# Side-chain preferences of a nanobody against an SseB C-terminal domain

An arginine stands out among the acidic and hydrophobic strand residues of a site on the SseB protein C-terminal domain-containing protein from Arenimonas oryziterrae. This protein was the target for a 126-residue nanobody, with each candidate made by editing the current lead, the best design up to that point. All structures, and every gain, loss or lack of change in binding, were estimated by computation rather than measured.

Target sequence: MSAEWEQLDRTAKSAMTAVLKKYRDVQCAYLLKRFDEGGVSHFTLSIVFDGEANSEAINAAISAFAGVAPPEKELEVLLLTPDLQRKVIAQAKAEPFYVRD

Starting nanobody: QVQLVESGGGLVQAGDSLRLSCAASGRGLSLLTVAWFRQAPGKEREFVAAIKMDTGSTYYADSVRGRFTISKDNAKNTVNLRMNSLKSEDTAIYYCAAVRLLGRFFPTRPDEYEYWGQGTQVTVSS

Folding the sequences together gives this model.
Amino acid sequence: MSAEWEQLDRTAKSAMTAVLKKYRDVQCAYLLKRFDEGGVSHFTLSIVFDGEANSEAINAAISAFAGVAPPEKELEVLLLTPDLQRKVIAQAKAEPFYVRD
Amino acid sequence: QVQLVESGGGLVQAGDSLRLSCAASGRGLSLLTVAWFRQAPGKEREFVAAIKMDTGSTYYADSVRGRFTISKDNAKNTVNLRMNSLKSEDTAIYYCAAVRLLGRFFPTRPDEYEYWGQGTQVTVSS
């Protein structure tokens, strides 16, 4: 991962943490990099909610990412079920950047 | 959590049109990316088309672009695939699949989709 990618990753995680912590129904969140069929990389925010998805929390995270990312970098948002969360942890060896205290 | 049921398959002649429907039930349906895949005998499942339930944005495989149209009806929670100018190579089992993924990205690999219907057979005779 290049230095630019590492800095965007850290900055995006910091910005999104600041807004997600305002929403008590966000349990935890992951930020993963994905590549599409053309080799273009995308960031995916994967969120666990305590029930129904909260559109305000999702929009706040999208806005926070947009505030620090180049205009051409867009954020995908994946909503995790318990089954999908297990797959994300196992397959990507992923750790959340945000966990509700 | 999400259930998908396909319908509308059948036997048609080359050049005919056919409309498939995918009925979705469960929670968070407006957050779904919904896709059609198809699997011909002896082949792997291949991506056909997808739609974002929130924006209505669509994406098509090159082999069907211009012939197939994917659309949604949020009131009925259905996704439809209108297939025009059908060819024998369109013969396959058609599957509806879904994942709660927001944004402009359309996954085209089957392992990126969480929910699957049972499939509906489309057979195109010459």

Numbering runs sequentially along each chain and follows no antibody scheme. Initially, the binder's third complementarity-determining loop (CDR3) paired with a target strand, its Arg100 and Leu102 making backbone hydrogen bonds to target Leu79 and Val77.

## 1. Positions 100 and 105

If Arg100 to Lys and Phe105 to Leu were introduced into CDR3, binding was predicted to improve. Lys100 preserved the backbone bond and packing with target Leu79. Leu105 still lay against target Asp36 and Glu76 and added a backbone hydrogen bond to the latter, although binder Leu102 lost contact with target Ile58. The new bond may have helped, but neither edit was tested alone. Both were carried forward.

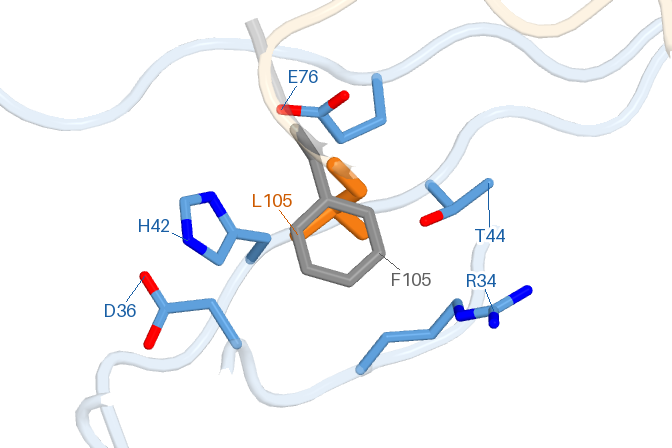
Phe105 to Leu near target Asp36, His42 and Glu76, with the old side chain gray, the new one orange and target residues blue. Dashes in these pictures mark polar contacts in a single prediction; the text goes by what most predictions agree on, which may be fewer bonds.

## 2. Positions 31 and 103

For Leu31 to Ile with Gly103 to Ala, binding was expected to fall sharply. Leu31 in CDR1 had rested on target Leu79, while Gly103 in CDR3 only grazed target Glu76. The variant could not be placed reliably, so its contacts offered no explanation.

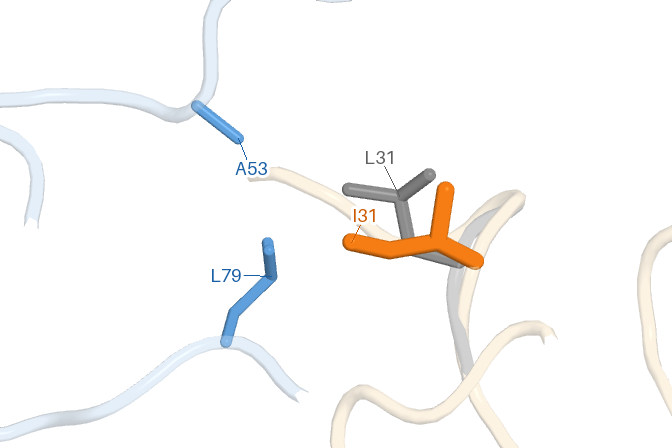
Leu31 to Ile, overlaid on the earlier pose, beside target Ala53 and Leu79.

## 3. Position 102

With Leu102 to Tyr, the modelled complex seemed far more loosely bound. The leucine had packed against target Val77 while pairing with its backbone. No dependable arrangement emerged for tyrosine, whose larger, polar-tipped ring may fit this hydrophobic spot poorly.

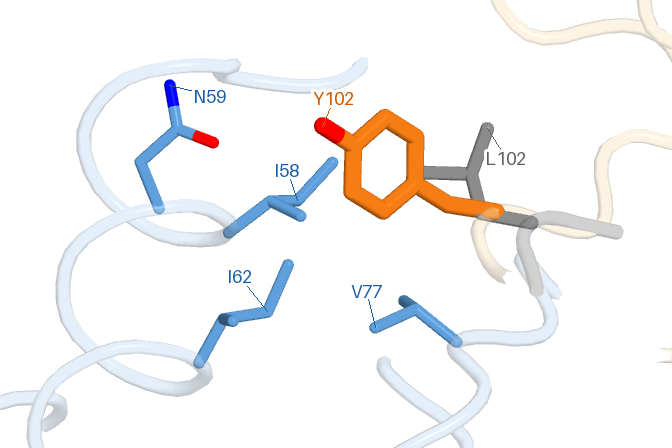
Leu102 to Tyr near target Ile58, Ile62 and Val77.

## 4. Positions 59 and 108

If Tyr59 to Met and Thr108 to Ile were made, predicted binding stayed about the same. Binder position 59 in CDR2 gave up its packing against target Glu37, while position 108 in CDR3 went from brushing that residue to resting on it. The effects may have cancelled, and neither edit was kept.

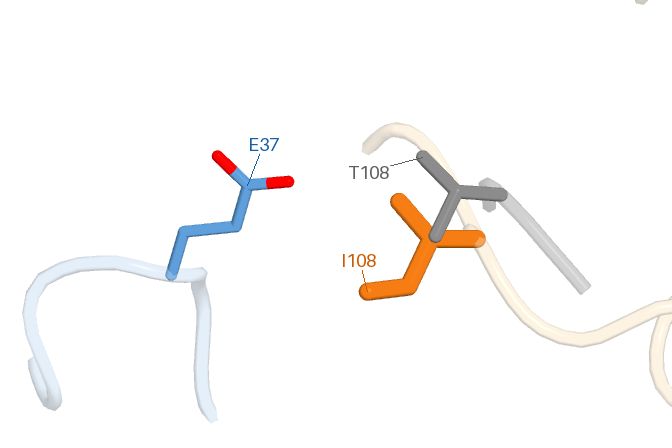
Thr108 to Ile beside target Glu37.

## 5. Positions 101 and 105

For Leu101 to Phe with Leu105 to Tyr, the prediction was a fall in binding. Phe101 retained contact with target Leu78 and also reached Glu76. Tyr105, however, left target Asp36 and Glu76 for Arg34, and binder residues 104 and 105 lost their backbone hydrogen bonds to Glu76. Those losses plausibly outweighed the new packing.

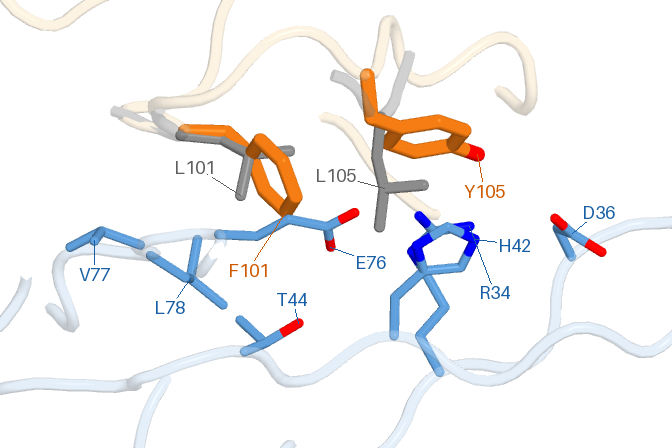
Leu105 to Tyr and Leu101 to Phe among target Arg34, Asp36, Glu76 and Leu78.

## 6. Positions 28 and 101

With Gly28 to Asp and Leu101 to Arg, the computed complex seemed more tightly bound. Where glycine had no stable partner, Asp28 in CDR1 packed against target Ala53 and hydrogen-bonded to its backbone. Arg101 traded packing on target Leu78 for a salt bridge with Glu76. These gains apparently outweighed any repulsion from target Arg34, now close to binder Arg101 and Arg109. Both edits entered the current lead, their separate contributions unresolved.

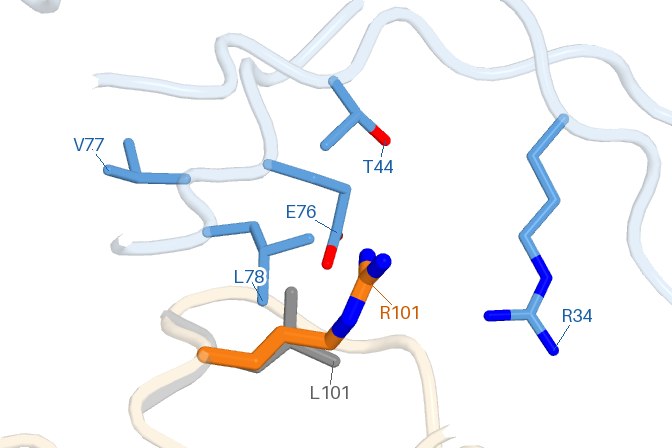
Leu101 to Arg near target Arg34, Glu76 and Leu78.

## 7. Positions 28 and 102

If Asp28 to Ile and Leu102 to Phe were introduced, binding was predicted to weaken greatly. Ile28 still touched target Ala53 but lost the hydrogen bond, while Phe102 kept leucine's contacts with target Val77. The missing bond, the added bulk or both could have been responsible.

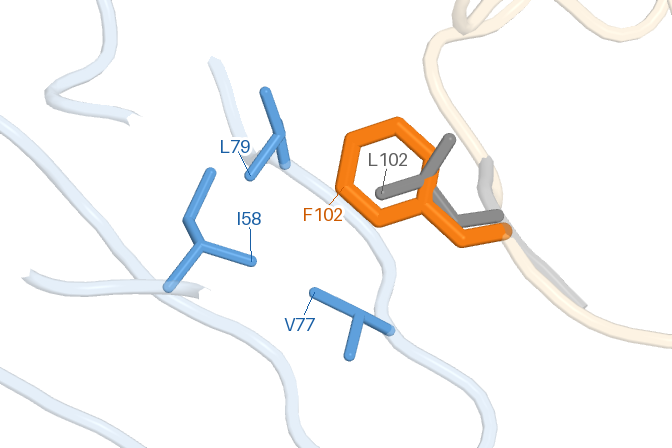
Leu102 to Phe beside target Ile58, Val77 and Leu79.

## 8. Position 31

For Leu31 to Gly, expected binding fell steeply. Glycine removed the side chain that had covered target Leu79, and the binder's placement became uncertain. Loss of that hydrophobic cover, or a more flexible CDR1, may have been the cause.

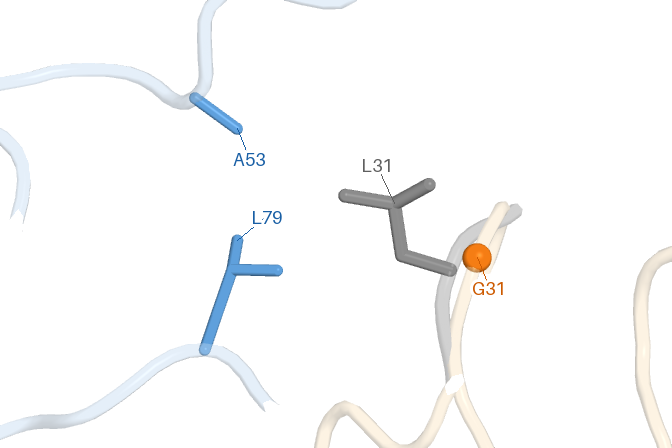
Leu31 to Gly, overlaid on the earlier pose, with target Ala53 and Leu79.

## 9. Position 28

With Asp28 to Tyr, the predicted complex seemed more loosely bound. Tyrosine retained the packing and hydrogen bond with target Ala53 and added packing against Glu52, so the contacts did not explain the decline. Aspartate remained in the current lead.

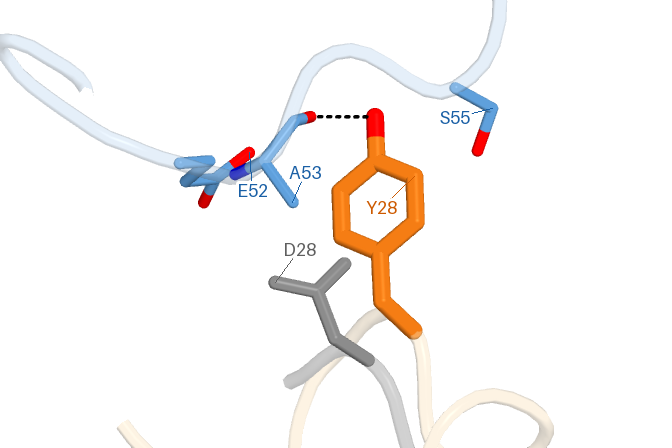
Asp28 to Tyr near target Glu52, Ala53 and Ser55.

## 10. Position 115

If Tyr115 to Arg was introduced, computed binding stayed about level. This residue at the end of CDR3 had only skimmed target Thr81, and arginine found no lasting partner, suggesting a peripheral position. Binder Arg101 gained packing on target Leu78, but the edit was not retained.

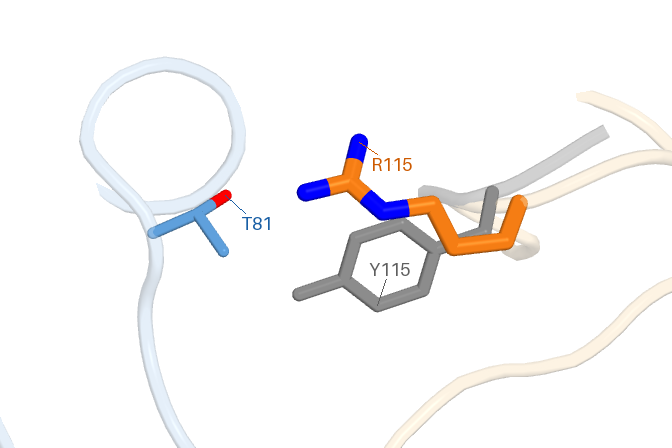
Tyr115 to Arg beside target Thr81.

## 11. Positions 104 and 112

For Arg104 to Glu with Glu112 to Ser, binding was expected to drop heavily. Arg104 had formed a salt bridge with target Glu74, and Glu112 with target Arg34. Reversing one charge and removing the other would plausibly break both pairings, although no trustworthy structure was obtained to show it.

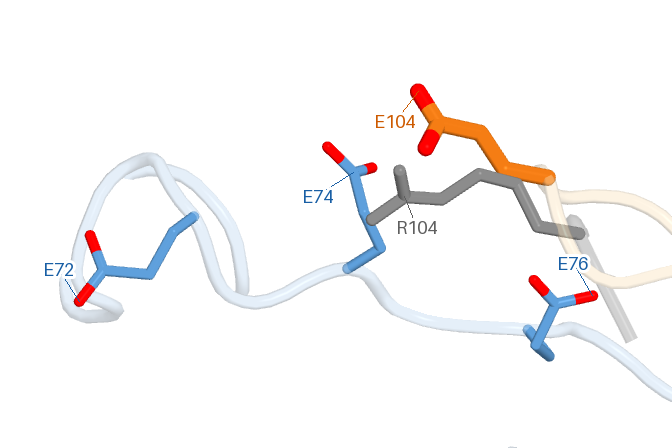
Arg104 to Glu among target Glu72, Glu74 and Glu76.

## 12. Position 99

With Val99 to Ile, the modelled complex seemed more tightly bound. Valine, early in CDR3, had scarcely reached target Leu78 and Leu84, whereas isoleucine packed against Leu78. Its extra carbon probably closed a small hydrophobic gap. Binder Glu114 also ceased to lie near the like-charged target Asp83. The edit was carried forward.

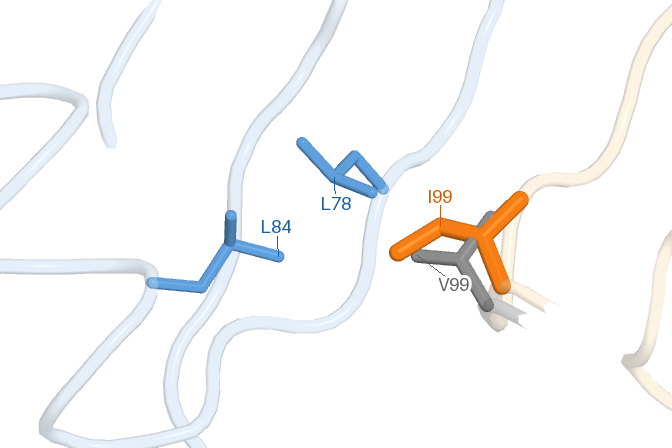
Val99 to Ile beside target Leu78 and Leu84.

## 13. Position 103

If Gly103 to Lys was made, binding was predicted to weaken severely. Glycine had lightly touched target Glu76, yet the opposite charge of lysine yielded no credible bound arrangement. The loop may need glycine's small size or backbone freedom, a reading consistent with the earlier candidate containing alanine here.

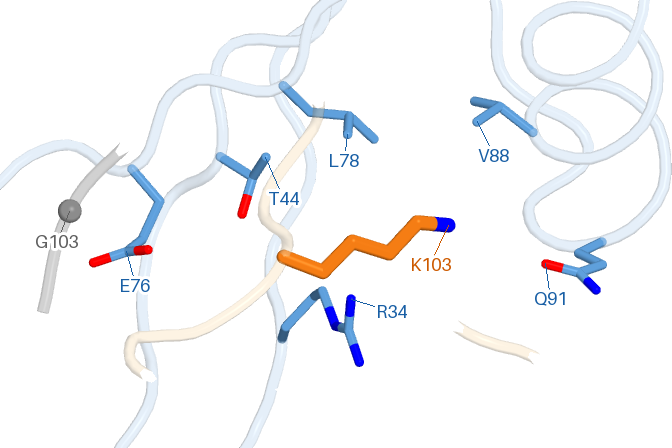
Gly103 to Lys, overlaid on the earlier pose, near target Arg34, Thr44, Glu76 and Leu78.

## 14. Position 100

For Lys100 to Tyr, the prediction was a large fall in binding. Tyrosine kept the backbone bond and packing with target Leu79, but binder Leu31 lost its contact there, and binder Glu114 again approached target Asp83. The rigid ring may have displaced Leu31 where flexible lysine and arginine had not.

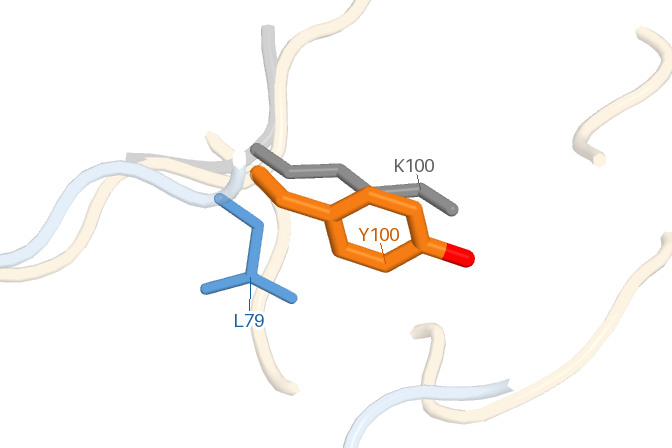
Lys100 to Tyr beside target Leu79.

## 15. Positions 31 and 101

With Leu31 to Phe and Arg101 to Ala, the computed complex seemed much more loosely bound. Phe31 touched target Ala53 and Ile58 as well as Leu79, while Ala101 forfeited the salt bridge to target Glu76 and hardly reached the strand. The lost bridge was a plausible cause, though crowding by the ring could not be excluded.

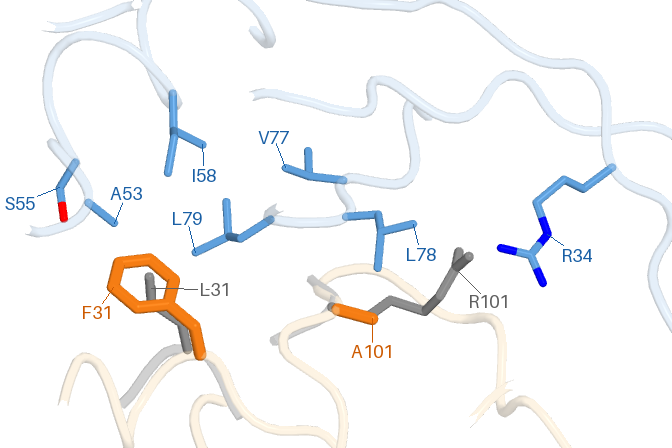
Leu31 to Phe and Arg101 to Ala near target Ala53, Ile58, Val77, Leu78 and Leu79.

## 16. Positions 102 and 105

If Leu102 to Phe and Leu105 to Phe were introduced, predicted binding weakened greatly. Both kept their backbone bonds; Phe102 gained contact with target Ile58, and Phe105 shifted from target His42 to Arg34. Elsewhere, binder Asp28 let go of target Ala53, and binder Arg101 exchanged its salt bridge with target Glu76 for a hydrogen bond to Thr44. Accommodating the rings may have disturbed the wider interface.

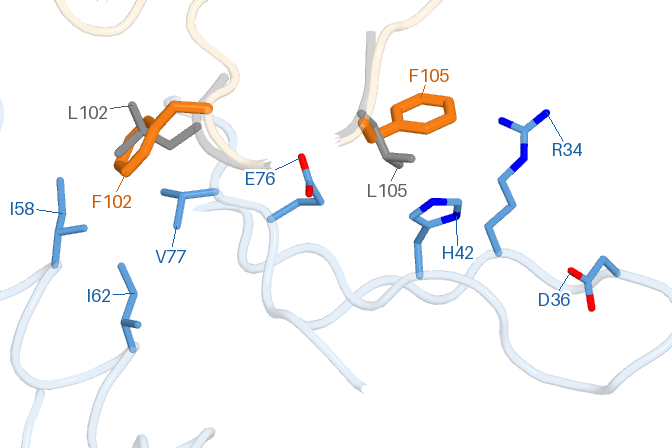
Leu105 to Phe and Leu102 to Phe among target Arg34, His42, Ile58, Glu76 and Val77.

## 17. Positions 28 and 101

For Asp28 to Tyr with Arg101 to Asn, binding was expected to fall sharply. The edits replaced the aspartate bonded to target Ala53 and removed the charge paired with target Glu76. Tyrosine had already been unfavorable alone, and asparagine may have compounded that, but the structure was too uncertain to interpret.

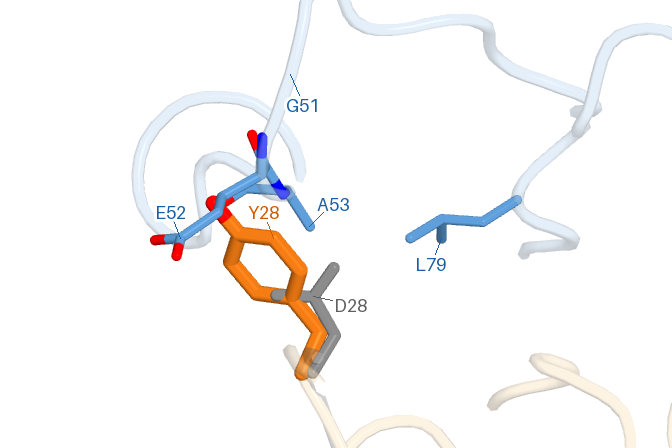
Asp28 to Tyr, overlaid on the earlier pose, near target Gly51, Glu52 and Ala53.

## What the predictions favored

The best design was candidate 12, with far stronger predicted binding than the start and a confidently modelled interface. It carried Gly28 to Asp, Val99 to Ile, Arg100 to Lys, Leu101 to Arg and Phe105 to Leu.

Final nanobody: QVQLVESGGGLVQAGDSLRLSCAASGRDLSLLTVAWFRQAPGKEREFVAAIKMDTGSTYYADSVRGRFTISKDNAKNTVNLRMNSLKSEDTAIYYCAAIKRLGRLFPTRPDEYEYWGQGTQVTVSS

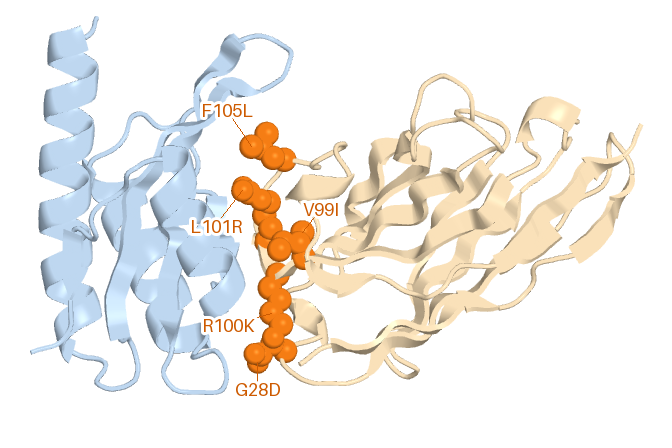
The whole final complex, with the target pale blue, the binder pale orange and side chains that differ from the start as orange spheres.

The predictions favored backbone pairing of binder Lys100 and Leu102 with target Leu79 and Val77, surrounded by aliphatic side chains: Leu31 on target Leu79, Ile99 on target Leu78, and Leu105 on target His42 and Glu76. They also favored complementary charges, with binder Arg101, Arg104 and Glu112 facing target Glu76, Glu74 and Arg34 respectively, and a short polar Asp28 at the backbone of target Ala53. Several of these preferences rested only on paired edits.

Single edits argued against tyrosine at binder positions 28, 100 and 102, glycine at 31, and lysine in place of Gly103. Paired edits cast further doubt on aromatic rings at 101, 102 and 105. Overall, the predictions favored modest hydrophobic side chains and intact salt bridges over added bulk, even when that bulk touched more of the target.